Biochemist: The target is a bacterial DUF5615 domain-containing protein, possibly just one domain of it, and the binder is a nanobody.

Target sequence: MKFIVDAQLPKTLSDFIKSKGIDSIHTLELPDKNKTQDGYITRLALEEQLIVITKDADFLESYVLRKEPPKLLLIKTGNIRNSELIDLFDKYIELIVKLFLTHSLIEVSKTEIVVHA

Starting nanobody: QVQLQESGGGLVQPGGSLRLSCAASGFTLRIVAMSWVRQAPGEGREWVSSIRDESGDTYYDDSVKGRFTIARDNVKNTLYLLMDSLKSDDTAVYYCTTEVWDERFGIPIYVWGQGTQVTVSS

This is the structural model for those sequences.
Amino acid sequence: MKFIVDAQLPKTLSDFIKSKGIDSIHTLELPDKNKTQDGYITRLALEEQLIVITKDADFLESYVLRKEPPKLLLIKTGNIRNSELIDLFDKYIELIVKLFLTHSLIEVSKTEIVVHA
Amino acid sequence: QVQLQESGGGLVQPGGSLRLSCAASGFTLRIVAMSWVRQAPGEGREWVSSIRDESGDTYYDDSVKGRFTIARDNVKNTLYLLMDSLKSDDTAVYYCTTEVWDERFGIPIYVWGQGTQVTVSS
């Protein structure tokens, strides 16, 4: 199981996920870094079976219409500090990983988790 | 692993009836409530009906009261929506949803099915 963290989210989130023993990359680790196009991220996720972590509704639209990316974690927290985002993941990453064994679209907010078929 | 699968949608004439089913499997967490939510083309999601697991209490949106009945079969672990006196305004994708509670993480988890299409056409 491997995650790719979109450029709008901090690289420290990807580093945190790695610290839990879970494979993760951030768009800064790609050749075009923060200029990486959404289409490239989506194609890479299809080819390498990556779970895209993003706040961007454009990824949700593409998932709904074409199942591209194949798995999506949508962050619905609004504007929060990076430390709060890390704390959220520290609390829930094990549950999120378990849910992605059988599901492909998960939304995470400060107050709830929503799981789609 | 938690899964919901809806069935029973279809094309029906106004005044007709349908029975939607939602098979629930893989639940090891405490179910708090199960619900039906619908979405018409180009519109937001609209809550239709709920049943609370422990009490069995049922709740309905005003637009469906007297026409729709929610029920749960605990032996088959299946949620139903009995839809009578259907109108064109009932045309939508109907989703089964389940609120579960994971005491280890202290957060509600809302599980959604893929939906079943109901079309009421004159």
């Amino acid at each position: 199981m491997k995650f790719i963290v979109d450029a709008q989210l901090p690289k420290t989130l990807s580093d945190f996920i790695k610290s839990k023993g879970i494979d993760s990359i951030h768009t800064l680790e790609l050749p075009d870094k923060n200029k990486t196009q959404d289409g490239y991220i989506t194609r890479l996720a299809l080819e390498e079976q990556l779970i895209v972590i993003t706040k961007d509704a454009d990824f949700l639209e593409s998932y709904v219409l074409r199942k591209e990316p194949p798995k999506l974690l949508l962050i619905k927290t609004g504007n929060i500090r990076n430390s709060e985002l890390i704390d959220l993941f520290d609390k829930y990453i094990e549950l999120i990983v378990k849910l992605f064994l059988t599901h492909s679209l998960i939304e995470v907010s400060k107050t709830e988790i929503v799981v789609h078929a | 692993q938690v899964q919901l699968q809806e069935s029973g949608g279809g094309l029906v004439q106004p005044g007709g009836s349908l029975r939607l089913s939602c098979a629930a499997s893989g639940f090891t967490l405490r179910i708090v409530a199960m619900s039906w939510v619908r979405q018409a083309p180009g519109e937001g999601r609209e809550w239709v009906s709920s049943i609370r697991d422990e009490s069995g209490d049922t709740y309905y949106d005003d637009s469906v009261k007297g026409r729709f009945t929610i029920a749960r079969d605990n032996v088959k672990n299946t949620l139903y929506l009995l839809m009578d006196s259907l109108k064109s305004d009932d045309t939508a994708v109907y989703y089964c949803t389940t609120e579960v509670w994971d005491e280890r993480f202290g957060i509600p988890i809302y599980v959604w099915g893929q939906g079943t299409q109901v079309t009421v056409s004159s």

Where is the site?

Structural biologist: It spans the target's C-terminal strand and a neighbouring helix. The nanobody's Pro108, Tyr110 and Trp112 form backbone hydrogen bonds with target Ile113, Val115 and Ala117, while Phe105, Ile107 and Ile109 in its CDR3 loop cover target Tyr92, Leu95 and Ile113. Numbering is sequential along each chain, not by an antibody scheme. All structures and effects on binding here are computed, not measured.

Biochemist: What does Phe105Asn + Ile107Thr do in CDR3?

Structural biologist: Predicted binding is much weaker. Phe105 originally rests on target Tyr92 and Leu95, and Ile107 on target Tyr92, Thr111, Glu112 and Ile113. With smaller, polar replacements, the nanobody cannot be placed reliably. Lost hydrophobic packing is a likely cause, though neither edit is isolated.

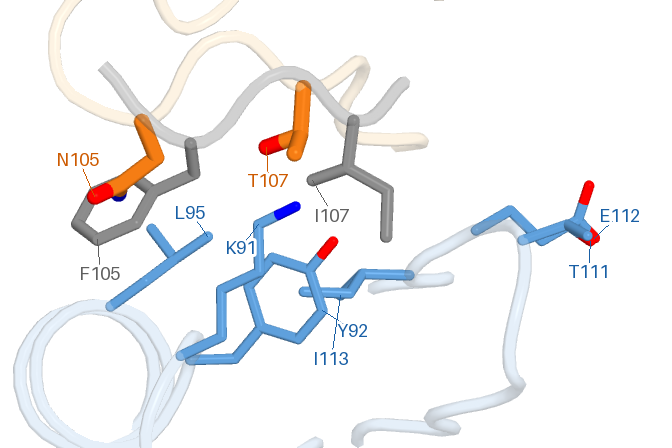
Phe105Asn + Ile107Thr overlaid on the earlier pose near target Tyr92, Leu95 and Ile113, with old side chains gray, new ones orange and target residues blue. Throughout, dashed lines are the polar contacts of just the one model drawn; some don't hold up in repeat predictions, and the text doesn't count them.

Biochemist: And Pro108Ala, in the same loop?

Structural biologist: Predicted binding is essentially unchanged. Alanine loses proline's contact with target Glu112 but keeps the backbone hydrogen bond to Ile113, so the ring seems dispensable. The starting design remains the baseline.

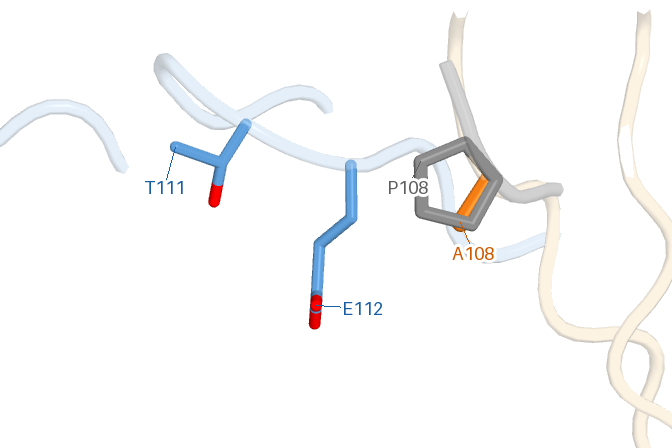
Pro108Ala beside target Thr111 and Glu112.

Biochemist: What about Ile107Leu?

Structural biologist: This candidate is expected to bind about as well, and is not kept. Leucine still meets target Tyr92, Thr111 and Glu112, trading Ile113 for Lys110. A similarly sized hydrophobic group apparently serves.

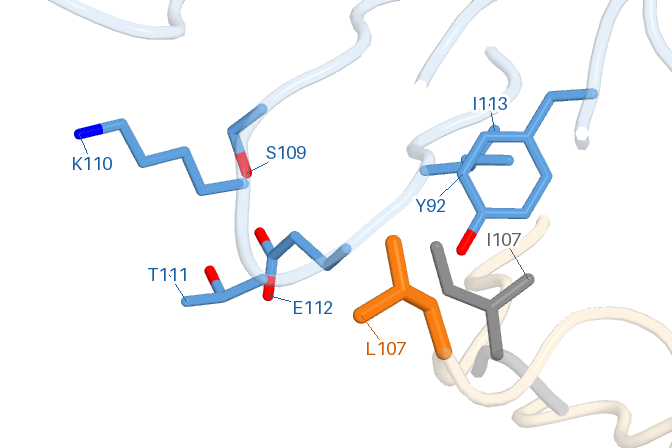
Ile107Leu among target Tyr92, Lys110, Thr111, Glu112 and Ile113.

Biochemist: How does Gly106Gln in CDR3 fare?

Structural biologist: Predicted binding is stronger, and this becomes the baseline. Glycine has no lasting target contact, and glutamine only grazes target Tyr92. However, binder Arg104 gains a salt bridge to target Glu94 and no longer sits near the like-charged Lys98. The benefit may be indirect, perhaps because replacing flexible glycine steadies the loop.

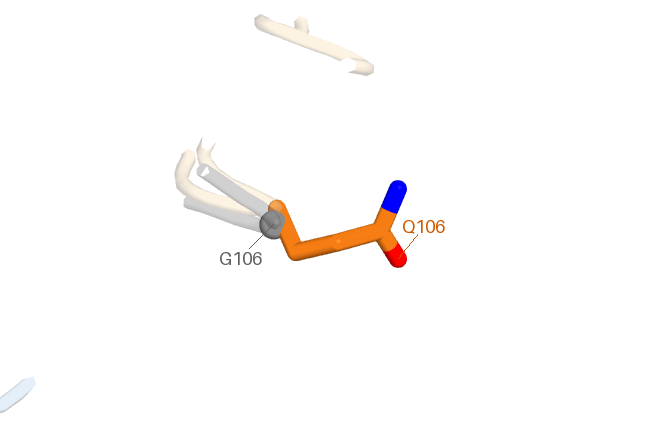
Gly106Gln, with no target residue near enough to be drawn.

Biochemist: What happens with Pro108Asn?

Structural biologist: It is expected to be a weaker binder than the new baseline. Like alanine, asparagine keeps the backbone bond to target Ile113 and loses the Glu112 contact. That loss alone therefore cannot explain the result; a larger, polar side chain may fit less well.

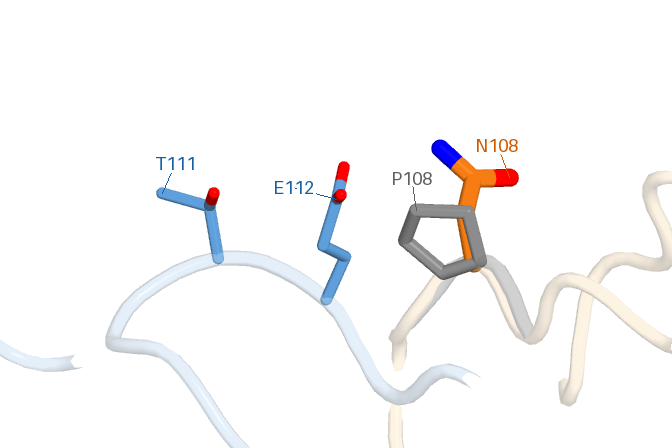
Pro108Asn next to target Thr111 and Glu112.

Biochemist: And Arg52Met + Tyr110Phe, in CDR2 and CDR3?

Structural biologist: Predicted binding is far weaker. Neither residue at position 52 makes a consistent target contact. Phe110 retains tyrosine's packing against target Glu112 and backbone bonds to Ile113 and Val115, and also touches Val114. These contacts do not explain the drop.

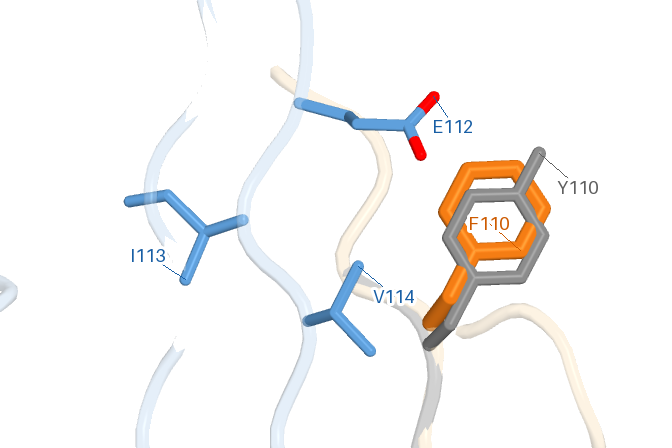
Tyr110Phe alongside target Glu112, Ile113 and Val114.

Biochemist: What comes of Arg104Tyr + Pro108Leu?

Structural biologist: The pair is expected to give a weaker binder. Tyr104 merely brushes target Glu94, where arginine forms a salt bridge. Leu108 keeps the backbone bond to target Ile113 but loses Glu112, and binder Gln1 leaves target Thr102. Either edit could be responsible.

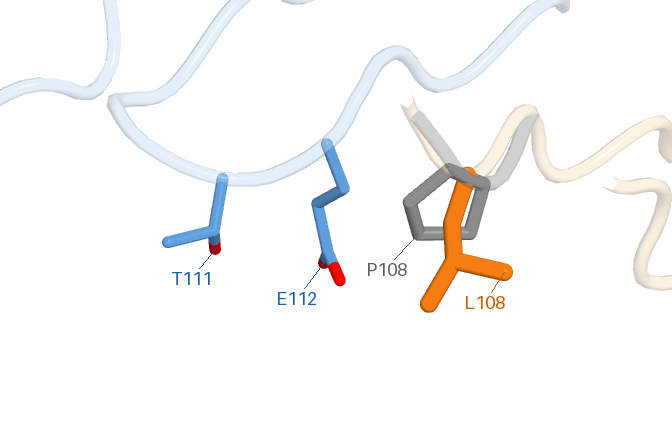
Pro108Leu near target Thr111 and Glu112.

Biochemist: How about Tyr110Asp?

Structural biologist: Predicted binding is much weaker, with no dependable pose. Tyrosine lies against target Glu112, so aspartate would bring two negative charges together, plausibly disrupting the adjacent backbone pairing.

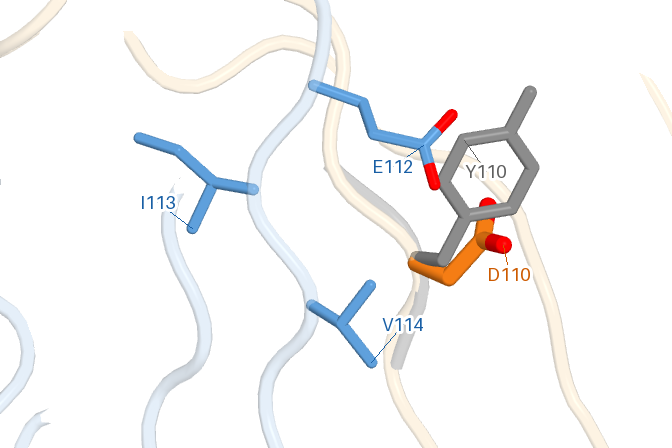
Tyr110Asp superimposed on the earlier pose by target Glu112, Ile113 and Val114.

Biochemist: And Phe105Tyr?

Structural biologist: There is little change in predicted binding, so phenylalanine stays. Tyrosine loses the contact with target Glu94 but still covers Tyr92 and Leu95, suggesting that the shared aromatic ring does the work.

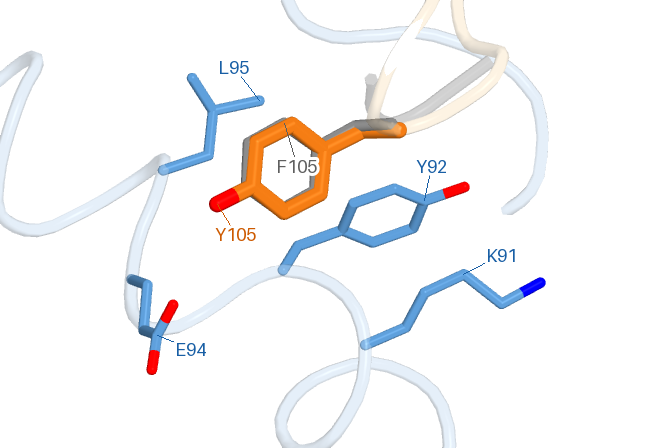
Phe105Tyr with target Lys91, Tyr92, Glu94 and Leu95.

Biochemist: What does Phe105Asp + Ile107Leu give?

Structural biologist: This candidate is expected to be a far weaker binder. The baseline's packing around target Tyr92 and Leu95 gives way to an uncertain placement. Since Ile107Leu alone is tolerated in the starting design, suspicion falls on Asp105, which would put a charge on a hydrophobic patch.

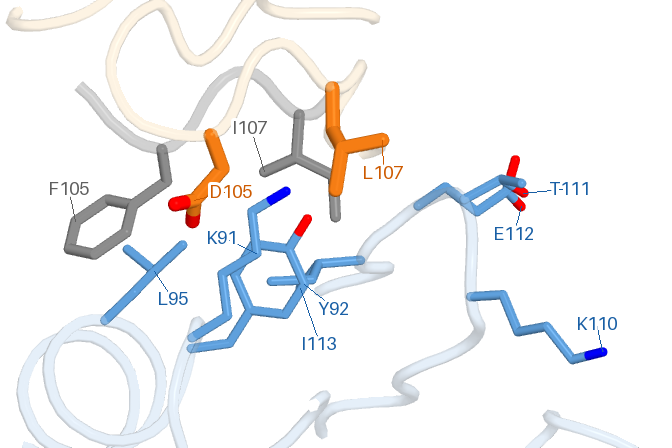
Phe105Asp + Ile107Leu laid over the earlier pose near target Tyr92, Leu95 and Ile113.

Biochemist: What about Arg104Ser?

Structural biologist: Predicted binding holds level, and the baseline stands. Serine gives up the salt bridge to target Glu94 with nothing in its place. That bridge seems to add little, as is common where water competes for charged groups.

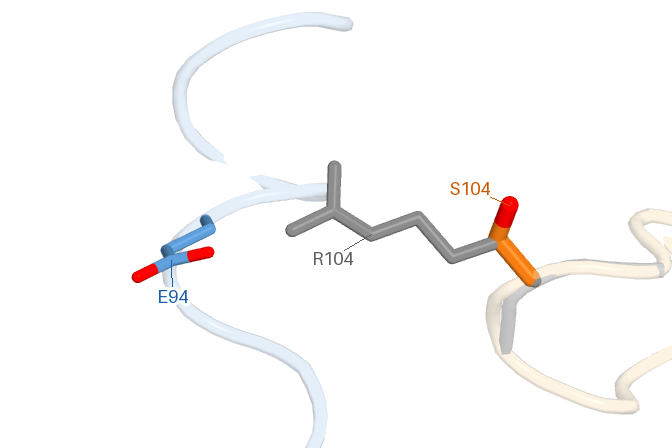
Arg104Ser near target Glu94.

Biochemist: And Gln106Trp + Tyr110Trp?

Structural biologist: Predicted binding is much weaker. In the baseline, Gln106 skims target Tyr92 and Tyr110 leans on target Glu112; with both tryptophans, no trustworthy pose emerges. Excess bulk at either position is a possible reason.

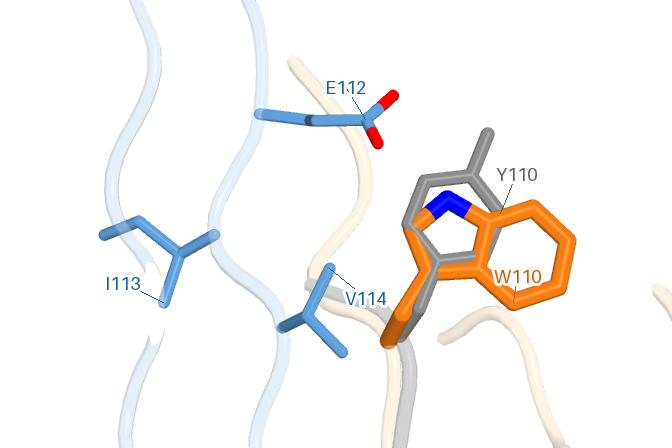
Tyr110Trp overlaid on the earlier pose beside target Glu112, Ile113 and Val114.

Biochemist: How does Arg104Leu compare?

Structural biologist: It is expected to be a comparable binder, and arginine stays. Leucine makes no persistent target contact, again suggesting that the bridge to target Glu94 is optional.

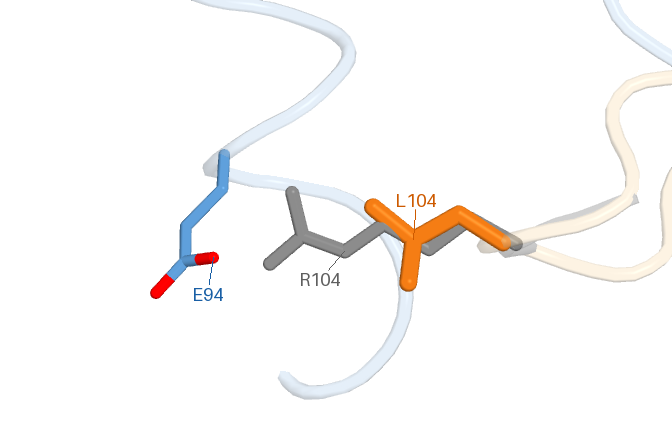
Arg104Leu near target Glu94.

Biochemist: What happens with Tyr110Lys?

Structural biologist: Predicted binding is weaker. Lysine keeps the backbone bonds to target Ile113 and Val115, still lies against Glu112, and even forms a salt bridge with it. Charge pairing apparently does not replace an aromatic residue, which is less flexible and better suited to a strand.

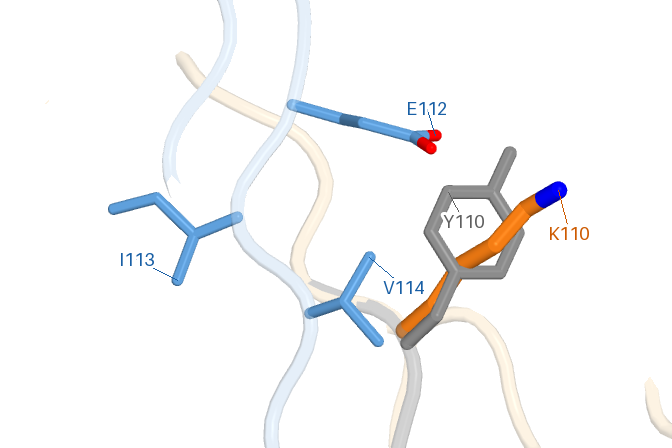
Tyr110Lys beside target Glu112, Ile113 and Val114.

Biochemist: And Ile107Val?

Structural biologist: Predicted binding is about the same, so the edit is not retained. Valine loses target Thr111 but still reaches Tyr92, Glu112 and Ile113, which seems sufficient. Binder Gln114 also loses its packing against target Ala117.

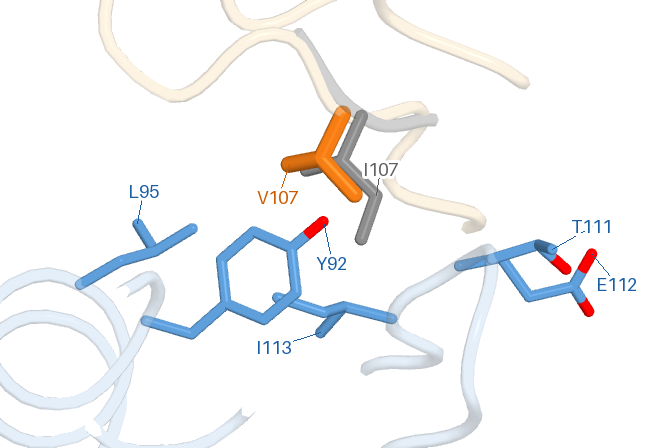
Ile107Val among target Tyr92, Thr111, Glu112 and Ile113.

Biochemist: What about Arg30Pro in CDR1, combined as Arg30Pro + Tyr110Phe?

Structural biologist: This candidate is expected to be a stronger binder and becomes the baseline. Position 30 has no stable target contact before or after. Phe110 preserves the packing against target Glu112 and the backbone pairing. In the binder's framework, Trp112 gains contact with target Val114, while Gln114 stops packing against target Ala117.

Neither edit can take sole credit, and the contacts offer little explanation. Because Tyr110Phe also appears alongside Arg52Met, the contrasting outcomes suggest that positions outside the interface matter, perhaps through loop shape.

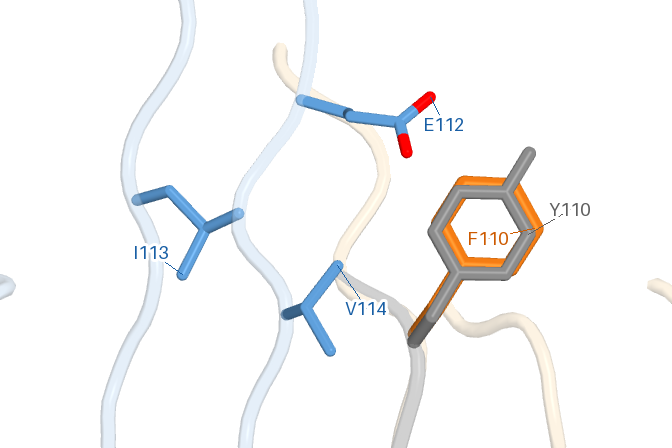
Tyr110Phe next to target Glu112, Ile113 and Val114.

Biochemist: Which design is best overall?

Structural biologist: The one carrying Arg30Pro + Gly106Gln + Tyr110Phe. Its predicted binding is much stronger than the starting design's, and its interface is modelled with confidence.

Final sequence: QVQLQESGGGLVQPGGSLRLSCAASGFTLPIVAMSWVRQAPGEGREWVSSIRDESGDTYYDDSVKGRFTIARDNVKNTLYLLMDSLKSDDTAVYYCTTEVWDERFQIPIFVWGQGTQVTVSS

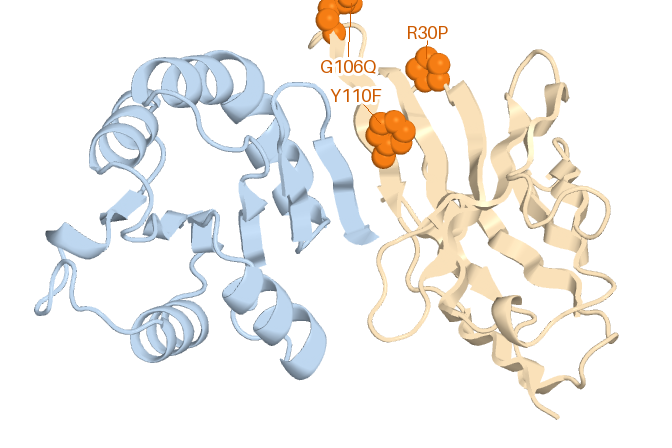
The whole final complex, with the target pale blue, the binder pale orange and the side chains of Arg30Pro + Gly106Gln + Tyr110Phe as orange spheres.

Biochemist: So what does this target want from a binder?

Structural biologist: The predictions favor backbone pairing from binder positions 108, 110 and 112 to target Ile113, Val115 and Ala117, with hydrophobic cover over target Tyr92 and Leu95. On the binder, that means an aromatic ring at 105, isoleucine, leucine or valine at 107, proline or alanine at 108, and phenylalanine or tyrosine at 110. Ile109 and Trp112 also provide packing, though alternatives are untested. Glutamine is favored over glycine at 106, Pro30 is favored together with Phe110, and position 104 can do without its salt bridge.

They disfavor small polar or charged residues in the 105 and 107 pair, asparagine at 108, and either charge at 110. Replacing Arg52, or putting tryptophan at 106 and 110, also looks risky, although that evidence comes only from combined edits.